# Editing an antibody against a Rieske domain

The most distinctive residue of this site was the methionine at the very start of the target chain, which sat between the antibody's heavy and light domains. The target was a Rieske 2Fe-2S domain-containing protein from Pseudomonadota, possibly a single domain of it. All structures and outcomes here were predicted, not measured.

Target: MRIKASNLIALCASADVPEDEGLRVELQGMPTIAVYRVNDEYYATDDLCSHGEASLAEGMLKGFEILCPFHLGGFDIRTGKATTAPCYTDIRAYKVLEQEGNLYILQES

Starting antibody Fv: VH: EVQLLESGGGLVQPGGSLRLSCAVSGITLKFSLMNWVRQAPGKGLEWIGIIFNGTSINYATWAKGRFTISRDNSKNTVYLQMNSLRAEDTAVYYCARLSIDVEEEKQNILWGQGTLVTVSS VL: DIQMTQSPSSVSASVGDRVTITCQSSPSDGEILVSWYQQKPGKAPKLLIYEASNLQSGVPSRFSGSGSGTDFTLTISSLQPEDFATYYCGGDETLEFEVTFGGGTKVEIK

The two are predicted to dock like this:
């Protein structure tokens, strides 16, 4: 029962993640990631809204739904599933781990 | 020191349900990756699943649909909900904590003592 | 799901013997991380070897692991009285985070 260490990608400090919106994280060789905090648990999705060129991290976080700042479309941050029109195409959600004040994502494939 | 204590095992009839608990002490549960593993009497080990965060869970294919892993960080406890129990589910059930030190590239697994579930008429 | 085929199912051996246990994984598109565990009656398993060949801290150097791809081996170079136990391989599939154990090998006193 082990995680391959090279599959863990450093994301950000957990203390930097706000409660009412996301945190935008840029990583080499990956799409920009939006990071969220709900009830001291952390979630991550693609930052680019599938409807347009909007940053989801700059939107409004209501419970587990992130609302796109431009069109009021939404996604479930746990699954990446589109929840509110005009967003219809799901985005990627990542598994997040927290250790010693740092957040990591698992690269699955 | 980190300790894991499974509880909630016992005798249950076929078709019944049971919830097992794994109480974690000595560390905050939200920093732990928690596994459930079972072992039927005189048999080998069988992995059930792992919980990463509150909603990120991987299950063995055979466990999906009947077994649900969850956690309550306020109680520092992981749960295994088992439904539609059968005689072949009779086993000792272990929780196991995976700890990861990313900077030192070290991982460790800590097992609880186990709790016995007996499914019998 | 990956399958882990472990052999033999049991070994009768004497103190000082060399014991070899094998584990074969089914094919997988992703890497499989192989671990070896020791279990004594009434106790939880204990990790011996991780990622095929790395000795866990505190485990005696008479234990060693080898293998790559689909074929893996645990070796006890000189069996000691405390080594009579059941041994399991475990395979961790890295793409889907699935774990499968081998069927076990009981090492008994001859």

Heavy- and light-chain residues carry the prefixes H: and L:, while target residues carry none. Numbering runs sequentially along each chain, without an antibody scheme. Each design was built on, and compared with, the best one so far, called the template.

## 1. H:F31W

H:Phe31, in CDR-H1, rested against Glu98. In terms of predicted binding, H:F31W was a step backward. The tryptophan reached Glu100 as well and formed a backbone hydrogen bond with Gln99, so the contacts did not explain the loss.

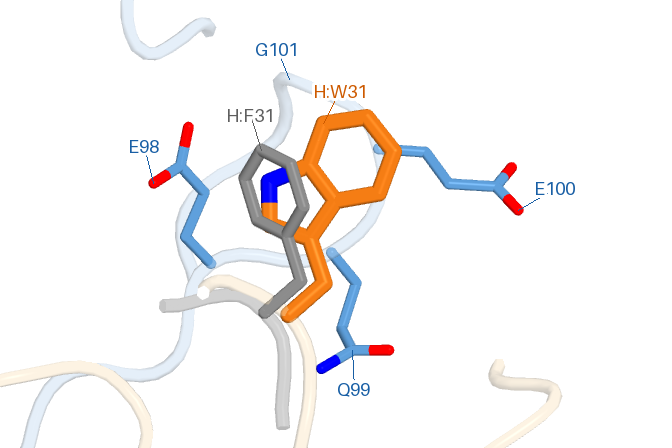
H:F31W beside Glu98, Gln99 and Glu100, with the old side chain in gray, the new one in orange and target residues in blue. These views use one predicted model apiece and draw its polar contacts as dashes; the text counts only contacts that most of the models share.

## 2. H:G54A

H:Gly54, in CDR-H2, made a backbone hydrogen bond with Glu41. Predicted affinity improved after H:G54A, and this design became the template. The alanine only grazed Glu41 and Tyr43, while H:Leu33 gained contact with Ile3. Alanine restricts the backbone more than glycine does, so it may have steadied the loop.

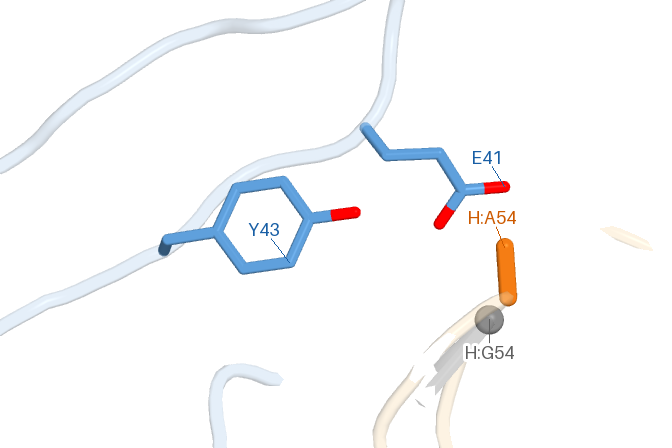
H:G54A beside Glu41 and Tyr43.

## 3. H:F31A

In the new template, H:Phe31 lay against Glu98 and Glu100, with a backbone hydrogen bond to Gln99. H:F31A against the template was a predicted tie, and the edit was not kept. The alanine merely brushed Glu98, though H:Lys30 picked up contact with Asp40. Given the tryptophan result too, bulk seemed to offer little beside these acidic residues.

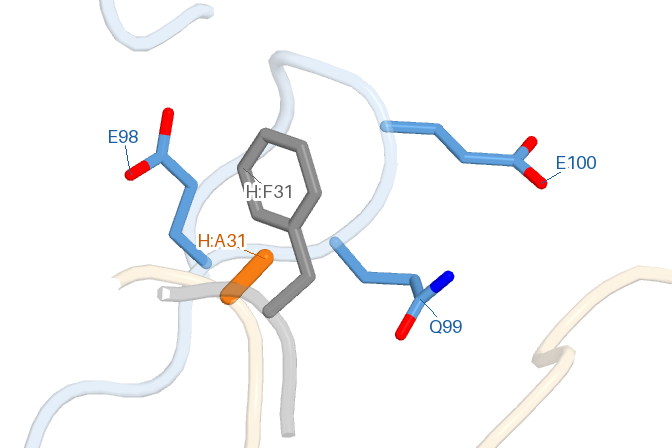
H:F31A beside Glu98, Gln99 and Glu100.

## 4. H:N35F and H:N53L

H:Asn35, in CDR-H1, touched Met1, and H:Asn53, in CDR-H2, hydrogen-bonded to the backbone of Tyr42. Together, H:N35F and H:N53L seemed to diminish predicted affinity greatly. The antibody could no longer be placed reliably on the target. Phenylalanine may have crowded Met1, and leucine cannot make a side-chain hydrogen bond, but the two effects could not be separated.

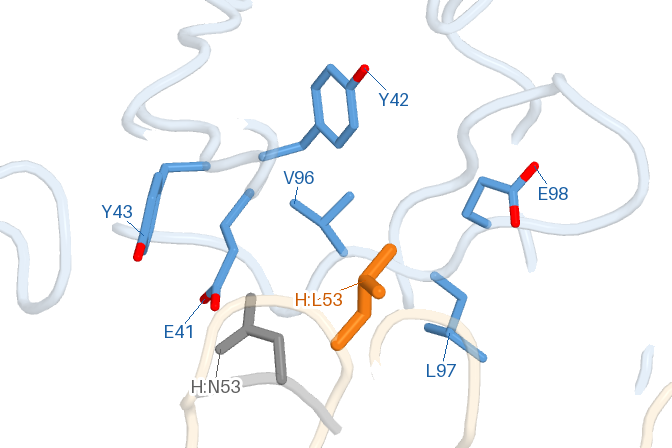
H:N53L near Glu41, Tyr42, Tyr43 and Leu97.

## 5. L:Y50K

The framework residue L:Tyr50 lay against Arg2. For predicted binding, L:Y50K was a large step backward. The lysine still touched Arg2, but H:Gln107 lost its backbone hydrogen bond to that residue and L:Glu31 lost its packing against Lys4. An aromatic ring suits arginine's flat, positive head, whereas lysine probably brought charge repulsion.

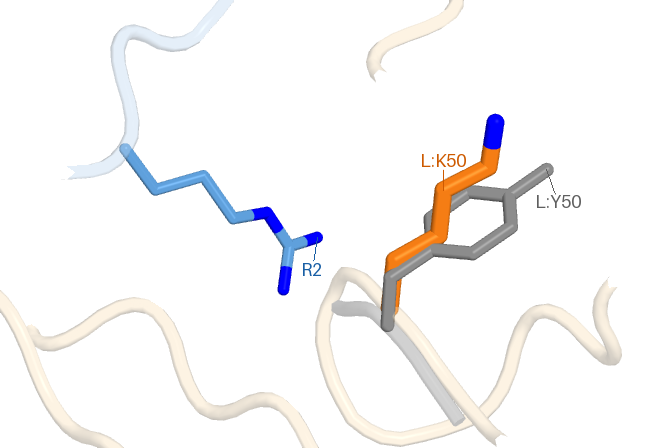
L:Y50K beside Arg2.

## 6. L:S35I

L:Ser35, in CDR-L1, made only glancing contact with Arg2. After L:S35I, computed affinity was sharply reduced. The isoleucine pressed against Arg2, and H:Gln107 traded its backbone hydrogen bond to the arginine for a side-chain one. L:Glu31 again lost packing against Lys4. The branched side chain may have intruded on space that Arg2 needed.

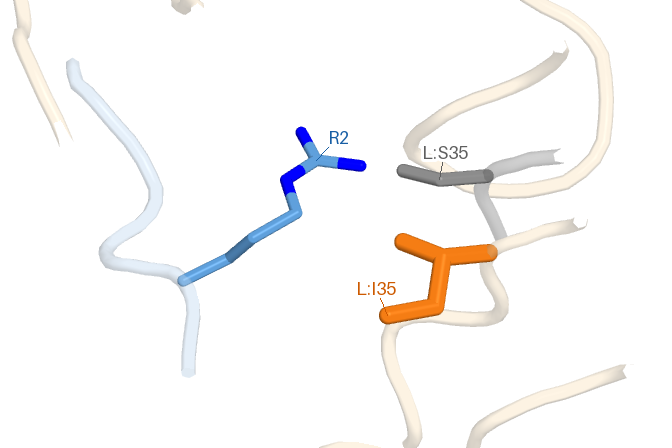
L:S35I beside Arg2.

## 7. L:E51D

L:Glu51, in CDR-L2, formed a salt bridge with Arg2. In the predicted comparison, L:E51D drew level with the template, which stayed in place. The aspartate preserved the salt bridge, suggesting that either length of acidic side chain could serve.

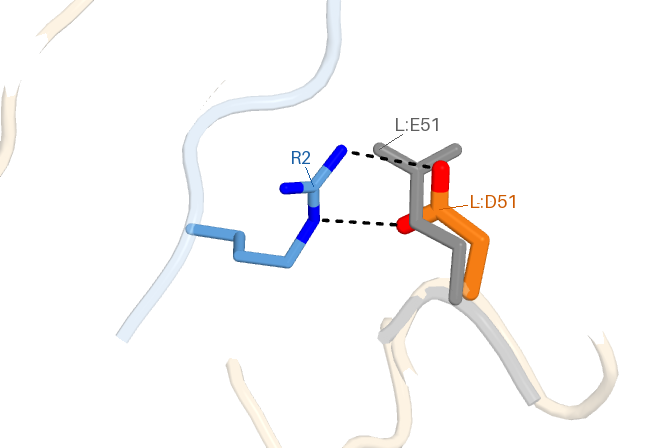
L:E51D beside Arg2.

## 8. H:F52Y and H:V102P

H:Phe52, in CDR-H2, contacted Lys95 and Leu106, while H:Val102, in CDR-H3, touched Tyr104. H:F52Y with H:V102P appeared to weaken modelled affinity severely. The tyrosine kept Lys95 but exchanged Leu106 for Leu97, and the proline touched Leu8 as well as Tyr104. H:Ser56 and H:Asn58 lost their hydrogen bonds to Lys95. The added hydroxyl may have shifted CDR-H2, or the proline may have strained CDR-H3.

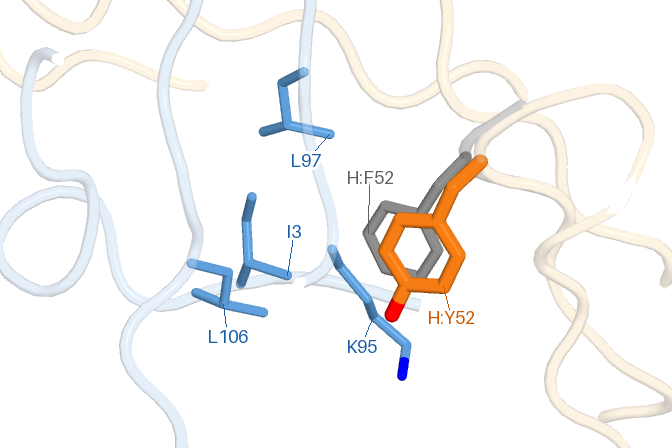
H:F52Y among Ile3, Lys95, Leu97 and Leu106.

## 9. H:N35R

This design changed H:Asn35, the neighbor of Met1, on its own. In terms of expected binding, H:N35R fell far behind the template. The arginine found no lasting partner on the target, H:Trp47 lost Met1, and H:Phe52 lost Lys95 and Leu106. A long, charged side chain probably fitted poorly in the largely nonpolar pocket around the methionine.

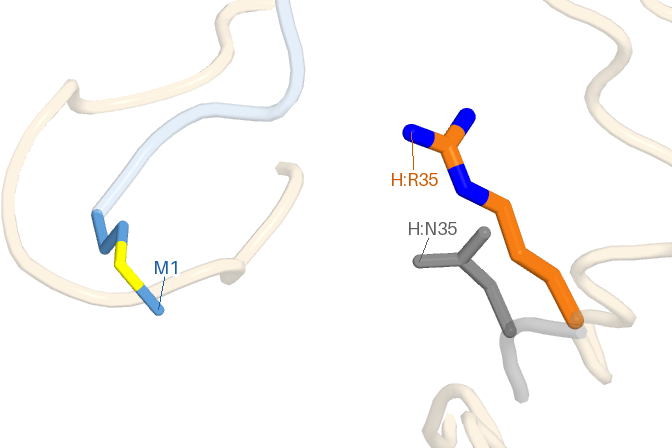
H:N35R near Met1.

## 10. H:I100S

H:Ile100, in CDR-H3, sat against Ile3. Predicted affinity after H:I100S was greatly reduced, and no trustworthy binding arrangement emerged. Serine is small and polar, so it likely left the target's hydrophobic isoleucine without an important partner.

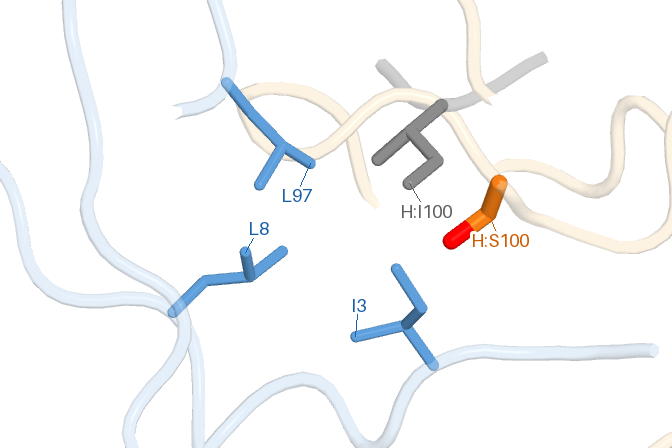
H:I100S near Ile3, Leu8 and Leu97, with the variant overlaid on the template's pose.

## 11. L:G30R and L:F97Y

L:Gly30, in CDR-L1, had no persistent target contact, and L:Phe97, in CDR-L3, touched Ile3. Comparing L:G30R plus L:F97Y with the template, the predicted advantage went to the variant, which became the new template.

The arginine also stayed clear of the target. The tyrosine contacted Ile3, Leu106 and Gln107 and hydrogen-bonded to the Gln107 backbone. A ring that keeps hydrophobic contact while adding a polar anchor was a plausible source of the gain, but neither edit was tried alone.

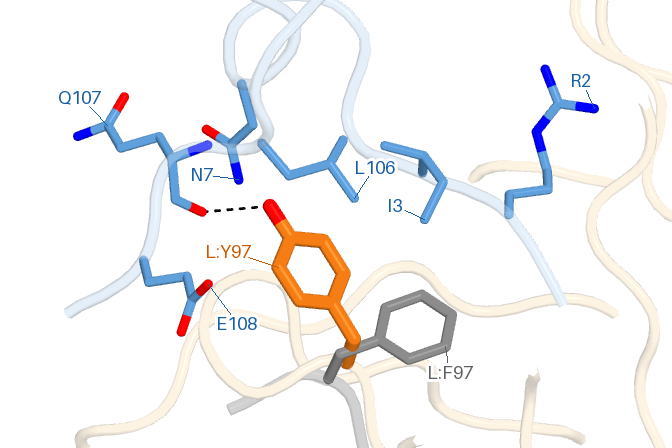
L:F97Y beside Ile3, Leu106, Gln107 and Glu108.

## 12. H:I100V and L:Y97K

H:Ile100 now touched Ile3 and Leu8 and made a backbone hydrogen bond with Gln99, while L:Tyr97 spanned Ile3, Leu106 and Gln107. H:I100V with L:Y97K seemed to cut predicted affinity steeply. The valine retained only the backbone bond, and the lysine replaced the tyrosine's contacts with a salt bridge to Glu108. Both positions thus let go of Ile3, a loss that the new charge pair apparently could not offset.

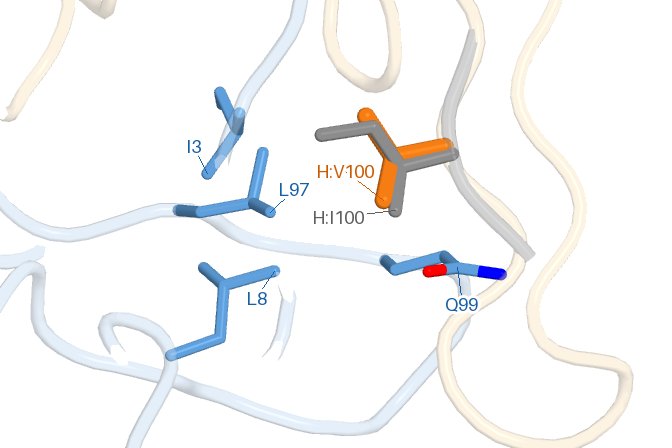
H:I100V near Ile3, Leu8, Leu97 and Gln99.

## 13. H:S56Y and H:Q107Y

H:Ser56, in CDR-H2, lightly touched Lys95. H:Gln107, in CDR-H3, lay along Arg2 and Ile3 and hydrogen-bonded to both. For computed binding, H:S56Y with H:Q107Y was a major step backward. H:Tyr56 leaned on Lys95, which H:Phe52 no longer touched. H:Tyr107 contacted Arg2, Lys4 and Ala5, bonding to the Ala5 backbone instead. Either ring could have disturbed the fit, and the glutamine's lost hydrogen bonds may have contributed.

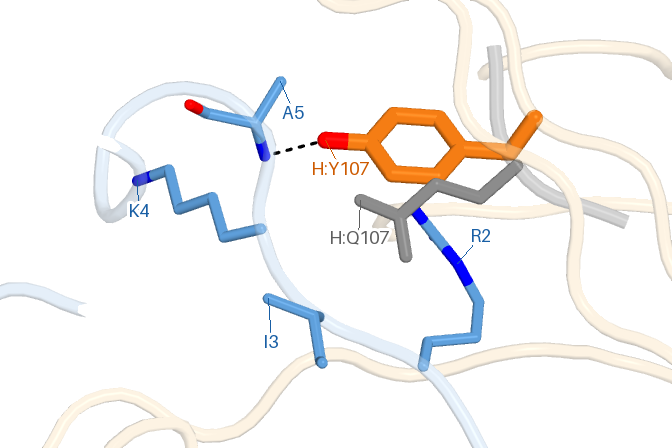
H:Q107Y beside Arg2, Ile3, Lys4 and Ala5.

## 14. L:T94S

L:Thr94, in CDR-L3, touched Lys4 and made a backbone hydrogen bond with Asn7. Expected affinity after L:T94S was essentially unchanged, so the template kept its threonine. The serine held the bond but gave up Lys4, suggesting that the methyl group added little.

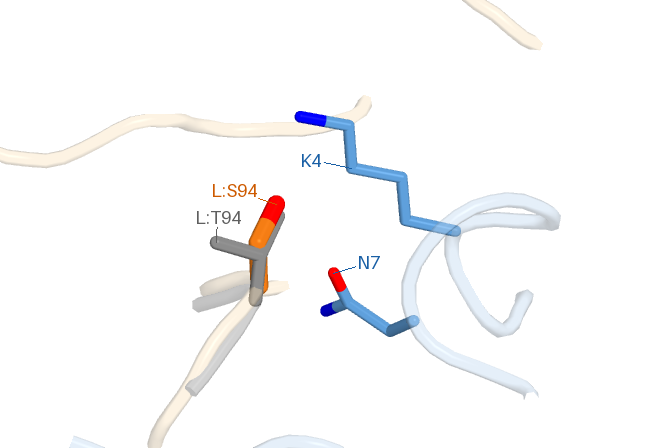
L:T94S near Lys4 and Asn7.

## 15. H:F52S and H:Q107S

H:Phe52 rested on Lys95 and Leu106, and H:Gln107 held Arg2 and Ile3. Against H:F52S plus H:Q107S, the template had a wide predicted advantage. The variant had no dependable position on the target. Shortening both side chains probably removed support from separate parts of the site, though the share of each was unknown.

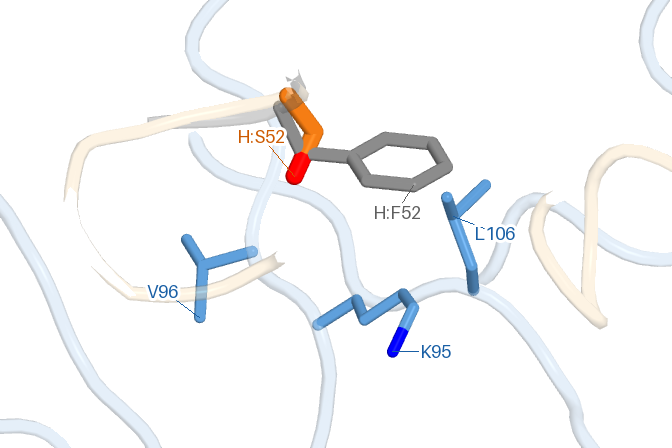
H:F52S near Lys95, Val96 and Leu106, with the variant overlaid on the template's pose.

## 16. H:N35V

H:Asn35 still bordered Met1. H:N35V seemed to diminish predicted affinity greatly. The valine made no steady contact with the target, and H:Val37 lost Met1, although H:Trp47 regained it. Since a small nonpolar residue fared badly, as the larger replacements had, asparagine's particular shape and polarity may have helped to form the pocket.

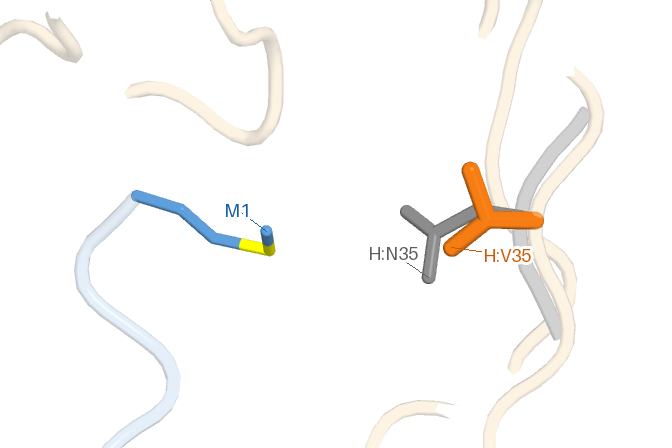
H:N35V near Met1.

## 17. H:I109Y

H:Ile109, in CDR-H3, also contacted Met1. In terms of modelled binding, H:I109Y was a long step backward. The tyrosine left Met1 and only skimmed Arg2, while H:Val37 lost Met1 and H:Leu98 lost Ile3. The ring was probably too bulky for the pocket wall.

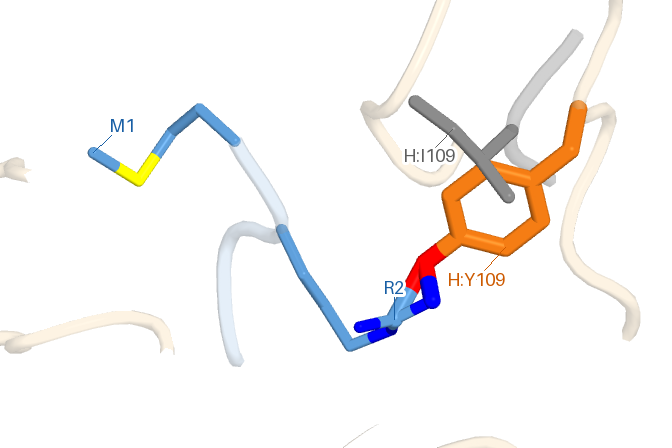
H:I109Y near Met1 and Arg2.

## The resulting antibody

Design 11 was the best overall, carrying H:G54A, L:G30R and L:F97Y. It was predicted to bind far better than the starting antibody, with a confidently modelled interface.

Final sequence: VH: EVQLLESGGGLVQPGGSLRLSCAVSGITLKFSLMNWVRQAPGKGLEWIGIIFNATSINYATWAKGRFTISRDNSKNTVYLQMNSLRAEDTAVYYCARLSIDVEEEKQNILWGQGTLVTVSS VL: DIQMTQSPSSVSASVGDRVTITCQSSPSDREILVSWYQQKPGKAPKLLIYEASNLQSGVPSRFSGSGSGTDFTLTISSLQPEDFATYYCGGDETLEYEVTFGGGTKVEIK

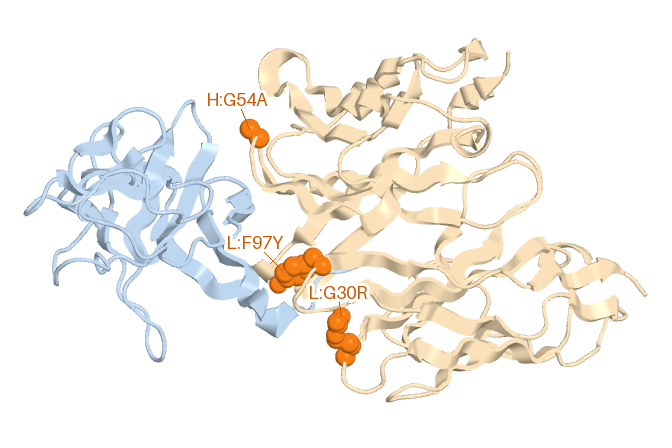
The final complex, with the target in pale blue, the antibody in pale orange and the side chains that differ from the start as orange spheres.

## What this target wants

The predictions favored a close fit around the target's first few residues. Met1 was best served by H:Asn35 and the aliphatic H:Ile109, in a pocket shared with H:Val37 and H:Trp111. Arg2 suited an aromatic ring at L:50, an acid at L:51 and a small residue at L:35. Ile3 suited hydrophobic cover from H:Ile100 and L:Tyr97, with H:Gln107 bonding to its backbone.

Farther out, the predictions favored alanine at H:54, beside Glu41, and phenylalanine at H:52, against Lys95 and Leu106. The evidence for H:52, H:107 and L:97 came only from paired edits, as did that for the noncontacting L:Arg30. Smaller side chains were tolerated at H:31 and L:94.

The predictions argued against added bulk around Met1 or Arg2, a positive charge beside Arg2, and shorter or polar replacements for the hydrophobic side chains covering Ile3.